The starting design is a nanobody against a carboxypeptidase regulatory-like domain-containing protein from Methanobrevibacter.

Target: MVKGSIIPSTPTVTRNISVSVTDGTTGIGSVDVVLEDADENQYTGKTGSAGGCTISNVPEGSYSVMASKTGYTVFTGNITVSEENTTLTITLTAE

Starting nanobody: EVQLVESGGGLVQAGGSLRLSCAASGFSSRRSYNTWYRQAPGKEREWVAAIYPTGDTDYADSVKGRFTISRDNSKNTVYLQMNSLKPEDTAVYYCNVYPFRRGGGYDNYWGQGTQVTVSS

Here is the predicted structure of the unmutated complex.
Amino acid sequence: MVKGSIIPSTPTVTRNISVSVTDGTTGIGSVDVVLEDADENQYTGKTGSAGGCTISNVPEGSYSVMASKTGYTVFTGNITVSEENTTLTITLTAE
Amino acid sequence: EVQLVESGGGLVQAGGSLRLSCAASGFSSRRSYNTWYRQAPGKEREWVAAIYPTGDTDYADSVKGRFTISRDNSKNTVYLQMNSLKPEDTAVYYCNVYPFRRGGGYDNYWGQGTQVTVSS
């Protein structure tokens, strides 16, 4: 039986995550930024020339973070997304 | 438990094509940062191509327009299609992967390499 109805549940709270990636002083463009939860759902962004991007509609919760760009060391880390924690600041080091 | 195996290298005439494969076992490459490097005798290892977790790609200037990196998630394999090969492309080609599911640190995996030889 195919189920096509909307099943009411507690609404999932989502946040927009403001991402900033720099080399310590200057924004780094075209950085691939990924948040992944325990269920392997991914929320992604790519920084603009000033080193910023917004990752939209991210459910509150815990995420693994990877930021990558050729010529830079890979960043890995974590973020717990909440009302009070919607900013992700990353520093990459040139190789 | 984790392994990367490169294959598809060989001897080819200039202007020819080869497709390299990097098959992963012990982890999923689906959401990984994958790169190809190459090293010619007496030279430093150089980056060739990357495919990001999002599927975006990037290439060294020396190979743009000739090489294409891709990923087949059903086969847990990353490919490097090499067209219009030149003698300067002669090198051992290495696959490197940074698996997303391995949090923290800089643990990544290298294959053993596959030799590509391009003759005049």
């Amino acid at each position: 039986m195919v189920k096509g109805s909307i099943i009411p549940s507690t609404p999932t709270v989502t946040r927009n995550i403001s991402v900033s990636v720099t080399d310590g002083t200057t924004g780094i463009g075209s950085v691939d930024v990924v948040l992944e939860d325990a269920d392997e759902n991914q929320y992604t962004g790519k920084t603009g020339s000033a080193g910023g991007c917004t990752i939209s509609n991210v459910p509150e919760g815990s995420y693994s973070v990877m930021a990558s760009k050729t010529g830079y060391t890979v960043f890995t880390g974590n973020i717990t997304v909440s009302e009070e924690n919607t900013t992700l600041t990353i520093t990459l080091t040139a190789e | 438990e984790v392994q990367l195996v490169e294959s598809g290298g060989g001897l080819v005439q200039a202007g020819g094509s080869l497709r390299l494969s990097c098959a992963a076992s012990g982890f999923s490459s689906r959401r990984s940062y994958n790169t190809w490097y190459r090293q010619a005798p007496g030279k430093e290892r150089e980056w060739v191509a990357a495919i990001y977790p999002t599927g975006d790609t990037d290439y060294a200037d020396s190979v743009k327009g000739r090489f294409t990196i891709s990923r087949d998630n059903s086969k847990n394999t990353v490919y490097l299609q090499m067209n219009s090969l030149k003698p300067e492309d002669t090198a051992v080609y290495y696959c490197n992967v940074y698996p997303f599911r391995r949090g923290g640190g800089y643990d990544n995996y290298w294959g053993q390499g596959t030799q590509v030889t391009v003759s005049s």

Numbering runs sequentially along each chain, without an antibody scheme. All structures and outcomes here are computational predictions, with no assay behind them.

The binder lies across the target's strands and adjoining loops. In CDR1, Arg30 and Arg31 pair with target Glu40, Arg31 also with Glu36, and Tyr33 rests on Ser68 and Val74. CDR2 covers target Asp32, Val34, Thr44, Lys46 and the stretch from Ser68 to Thr70, with framework Trp47 also against Thr70. In CDR3, Tyr98 meets target Val74, and Phe100 lies on Val34, Glu36, Ser64 and Met66. Each variant is compared with its parent, the best design up to that point.

## Variant 1: Y52F

Engineered into the starting design, Y52F is predicted to loosen binding. In CDR2, Tyr52 lies against target Asp32, Ser68 and Lys69 and hydrogen-bonds to the Thr70 backbone. Phenylalanine keeps the packing but has no hydroxyl, so the lost bond probably explains the drop. Tyr52 stays.

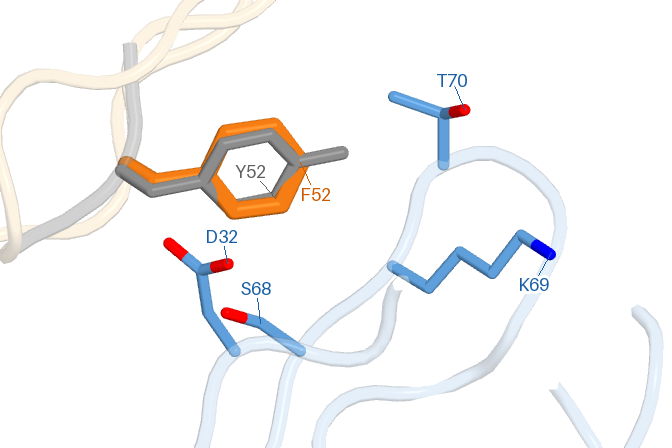
Y52F beside Asp32, Ser68, Lys69 and Thr70, with the old side chain gray, the new one orange and target residues blue. The close-ups each come from a single predicted structure, whose polar contacts are dashed; a bond that most other predictions lack is treated as absent in the text.

## Variant 2: Y52E

The Y52E variant seems, in the model, to bind far less strongly than the parent. It has no reliable pose, so its contacts cannot be read. Glutamate removes the ring and would bring a negative charge near target Asp32, both plausible costs. The edit is dropped.

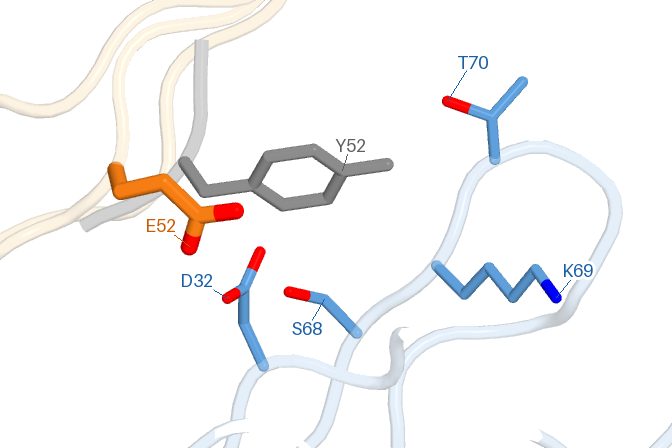
Y52E with target Asp32, Ser68, Lys69 and Thr70.

## Variant 3: T54S

With T54S, predicted binding is better. Like threonine, serine at this CDR2 position hydrogen-bonds to target Asp32 and touches Thr44, though it no longer packs against Asp32. Binder Pro53 now reaches target Met66. Shedding the methyl group may let the loop settle while keeping the useful hydroxyl. This variant becomes the parent.

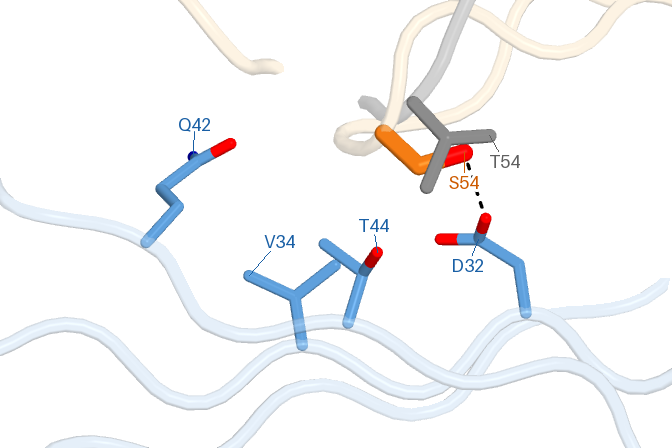
T54S with target Asp32, Val34, Gln42 and Thr44.

## Variant 4: P53L

For P53L, the computed verdict is an improved binder. Leucine covers the same nonpolar target pair as proline, Val34 and Met66, but the surroundings shift. Binder Tyr33 gains Met66, the Ser54 backbone bonds to Asp32, and Arg102 bonds to the Asp37 backbone, while Arg31 leaves Gln42 and Phe100 leaves Val34. Replacing proline frees a backbone NH and may let CDR2 fit more closely. Leu53 is carried forward.

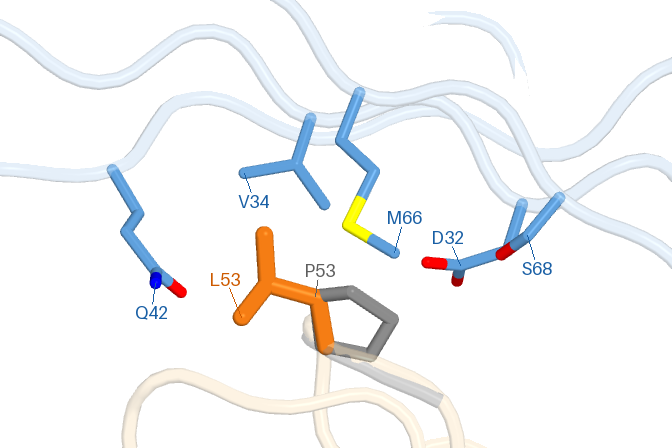
P53L with target Asp32, Val34, Gln42, Met66 and Ser68.

## Variant 5: A50N

Introduced into the parent, A50N weakens predicted binding. Ala50 in CDR2 only grazes target Thr70, whereas asparagine hydrogen-bonds to it. The contacts alone do not explain the decline; perhaps the bond fails to repay the cost of fitting and desolvating a larger polar group. Ala50 stays.

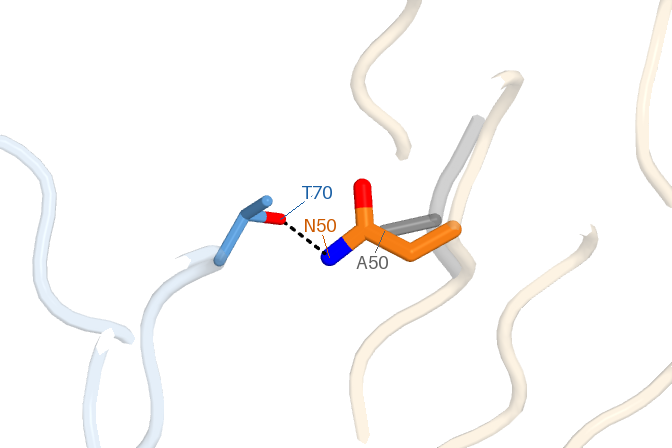
A50N next to target Thr70.

## Variant 6: Y98H

The Y98H variant is expected to bind less strongly than the parent. Tyr98 in CDR3 now spans target Met66 and Val74, but the smaller, more polar histidine reaches only Val74. Reduced cover of this nonpolar surface is a likely cost in this parent, which remains unchanged.

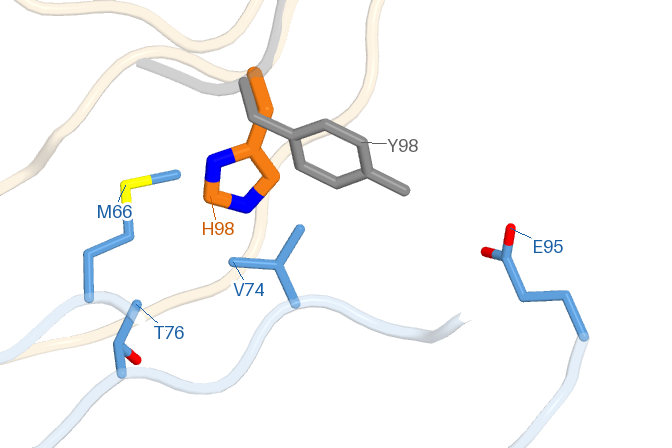
Y98H with target Met66, Val74, Thr76 and Glu95.

## Variant 7: Y52F+Y98H

With Y52F+Y98H, modelled binding is far worse. Phe52 lacks the bond to the target's Thr70 backbone, His98 lacks the Met66 contact, and binder Tyr33 also comes off Met66. Each edit has been unfavorable alone, and their costs appear to accumulate. The pair is dropped.

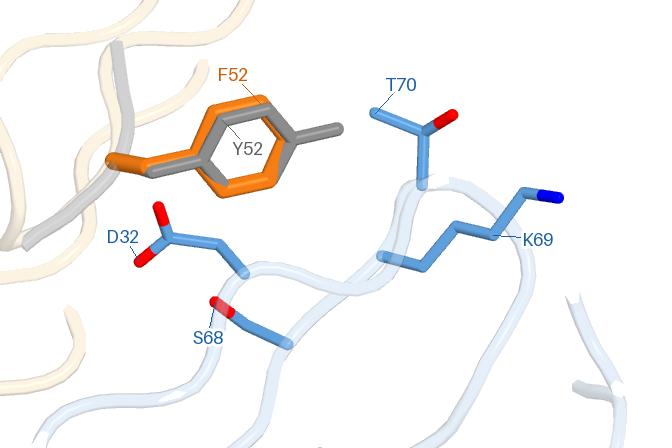
The Y52F edit with target Asp32, Ser68, Lys69 and Thr70.

## Variant 8: Y33E

For Y33E, the prediction is a severely impaired binder. In the parent, Tyr33 of CDR1 contacts target Met66, Ser68, Thr70 and Val74 and hydrogen-bonds to the Thr70 backbone. With glutamate, the model finds no dependable placement. A short, charged side chain is probably a poor substitute for a ring on this uncharged surface. Tyr33 stays.

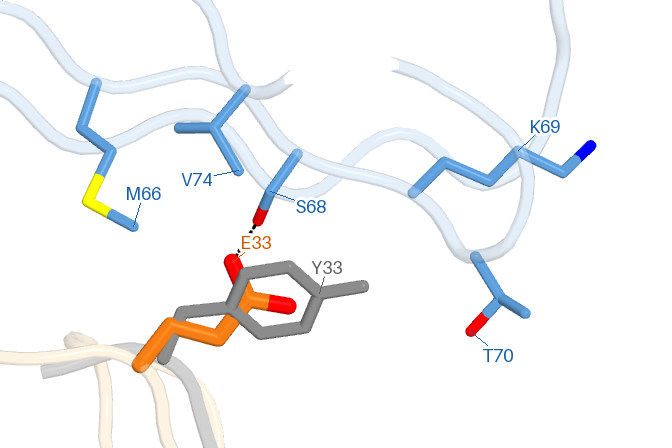
Y33E with target Met66, Ser68, Lys69, Thr70 and Val74.

## Variant 9: L53I+Y98E

Built into the parent, L53I+Y98E is predicted to loosen binding. Ile53 retains target Val34 and Met66, while Glu98 gives up Met66 and Val74 and sits near the like charge of target Glu95. Binder Tyr33 loses Met66 and Ser54 loses its backbone bond to Asp32, although Phe100 regains Val34 and Asp56 is no longer close to the like-charged Asp32. Glu98 looks the likelier liability, but neither edit is tested alone. Neither is kept.

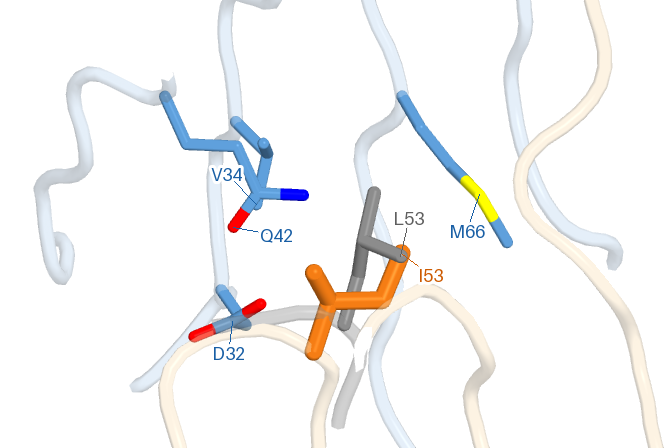
The L53I edit with target Asp32, Val34, Gln42 and Met66.

## Variant 10: Y98H+P99V

The Y98H+P99V variant appears, by prediction, to bind more strongly than the parent. His98 again touches only target Val74, and neither proline nor valine at 99 has a lasting target contact. Elsewhere, binder Phe100 gains Val74 and Thr76, Arg102 forms a salt bridge to Glu40 as Arg31 leaves it, and Tyr33 loses Met66.

Since Y98H alone is unfavorable in the same parent, P99V makes the difference, possibly by letting CDR3 rearrange. Whether it would help without His98 is untested. Both edits pass into the new parent.

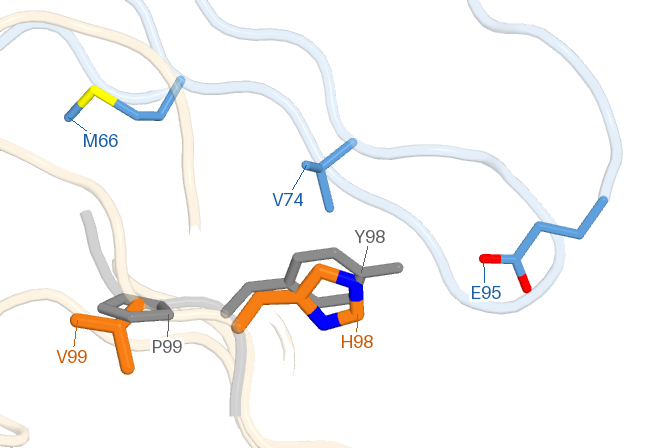
Y98H+P99V with target Met66, Val74 and Glu95.

## Variant 11: L53F+Y106H

With L53F+Y106H, computed binding is much worse. Phe53 keeps target Met66 but loses Val34. In CDR3, Tyr106 rests on target Val74, whereas histidine only brushes Thr76, and binder Phe100 loses Val74 too. Nonpolar packing thins at two sites, so the loss cannot be assigned to either edit. The parent stands.

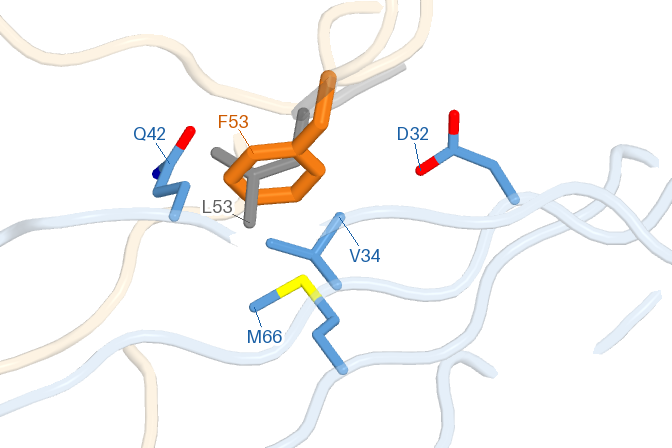
The L53F edit with target Asp32, Val34, Gln42 and Met66.

## Variant 12: Y33M

For Y33M, the modelled result is an impaired binder. Tyr33 lies on target Ser68, Thr70 and Val74 and bonds to the Thr70 backbone; methionine keeps only Ser68. A flexible nonpolar chain apparently cannot replace the broad ring and its hydroxyl. The edit is dropped.

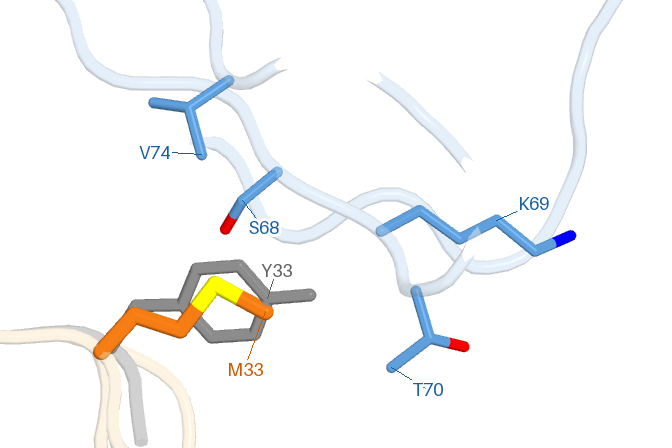
Y33M with target Ser68, Lys69, Thr70 and Val74.

## Variant 13: A50N+Y52W

Added to the parent, A50N+Y52W sharply weakens predicted binding. No trustworthy pose emerges. Both edits enlarge side chains near target Thr70, and tryptophan lacks the hydroxyl of Tyr52, so crowding and a lost bond are plausible. A50N is unfavorable alone in an earlier parent, and tryptophan's share is unknown. Neither is kept.

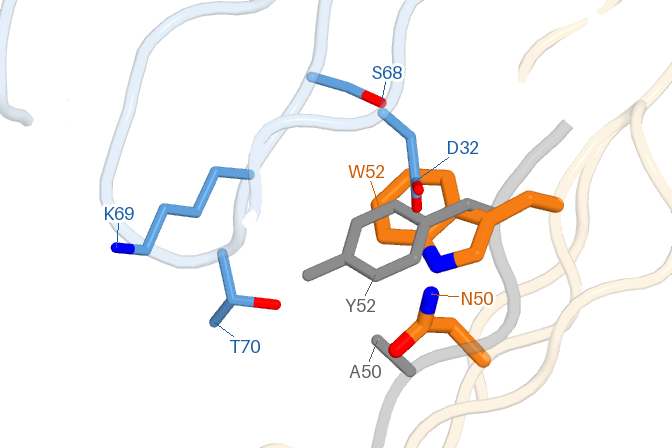
A50N+Y52W with target Asp32, Ser68, Lys69 and Thr70.

## Variant 14: L53N

The L53N variant is expected to bind less strongly than the parent. Asparagine still touches target Val34 but loses Met66. It is close to leucine in size, which suggests that its polar amide is the mismatch with this hydrophobic patch. Leu53 stays.

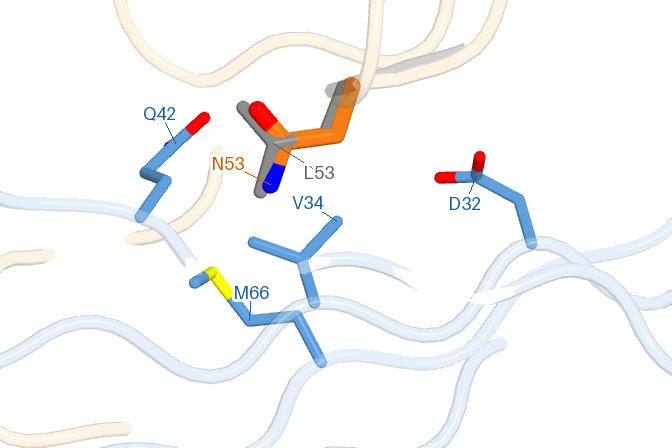
L53N with target Asp32, Val34, Gln42 and Met66.

## Variant 15: Y33L

With Y33L, predicted binding is worse. Leucine only skims target Ser68 and Val74, and tyrosine's packing and hydrogen bond at Thr70 disappear. As with methionine, hydrophobicity alone seems insufficient without tyrosine's reach and hydroxyl. Tyr33 stays.

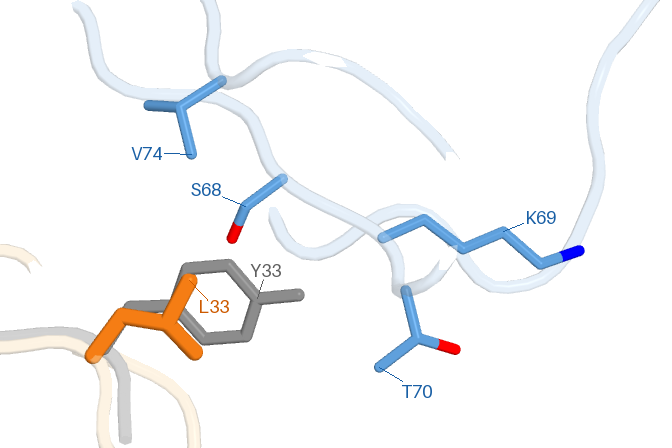
Y33L with target Ser68, Lys69, Thr70 and Val74.

## Variant 16: F100M

For F100M, the computed verdict is a weaker binder. Phe100 in CDR3 covers target Met66, Val74 and Thr76. Methionine keeps Met66 but trades the other two for Glu36; binder Tyr106 picks up Thr76, and Tyr33 loses its packing on Thr70. The flat ring probably spans this surface better, and it is retained.

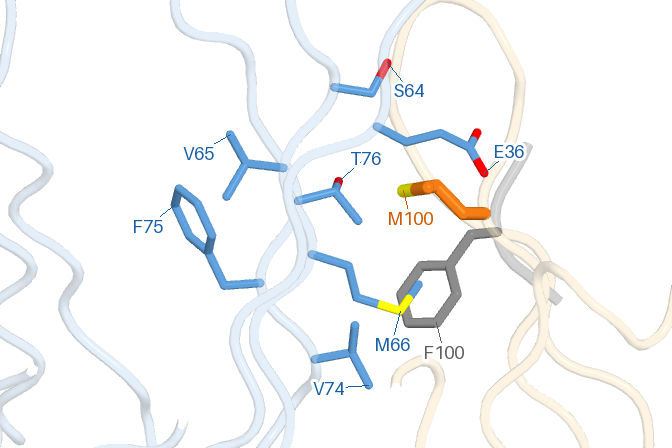
F100M with target Glu36, Ser64, Met66, Val74 and Thr76.

## The final design

The best design is variant 10, carrying P53L+T54S+Y98H+P99V. It has a confidently modelled interface and is predicted to bind far better than the start.

Final nanobody: EVQLVESGGGLVQAGGSLRLSCAASGFSSRRSYNTWYRQAPGKEREWVAAIYLSGDTDYADSVKGRFTISRDNSKNTVYLQMNSLKPEDTAVYYCNVHVFRRGGGYDNYWGQGTQVTVSS

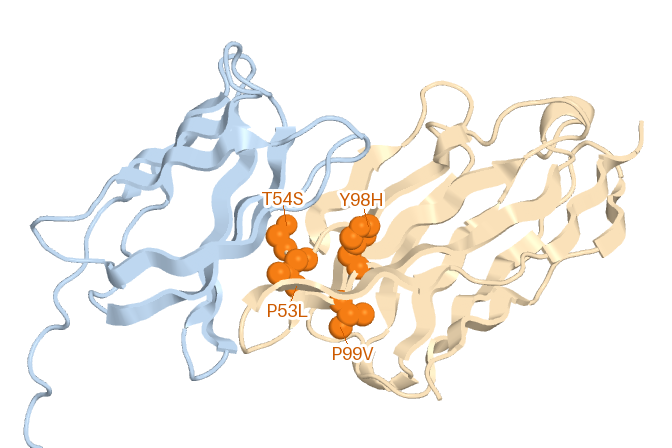
The final complex, with the target pale blue, the binder pale orange and the side chains that differ from the start as orange spheres.

## What this target wants

The predictions favor tyrosine at binder positions 33 and 52, each packing near target Ser68 and hydrogen-bonding to the Thr70 backbone. They also favor nonpolar cover of target Val34, Met66 and Val74, led by Leu53 and the ring of Phe100, with Tyr106 alongside. Small residues suit positions 50 and 54: alanine beside target Thr70, and serine bonding to Asp32. His98 is favored only together with Val99, which seems to act through loop shape.

Salt bridges complete the modelled interface, from binder Arg30 and Arg102 to Glu40, Arg31 to Glu36, and Asp56 to Lys46, though no variant edits these residues.

The predictions argue against glutamate at 33 or 52 most strongly, and it is suspect at 98. They also disfavor asparagine at 50 or 53, losing the Tyr52 hydroxyl, and replacing the rings at 33 or 100 with aliphatic side chains.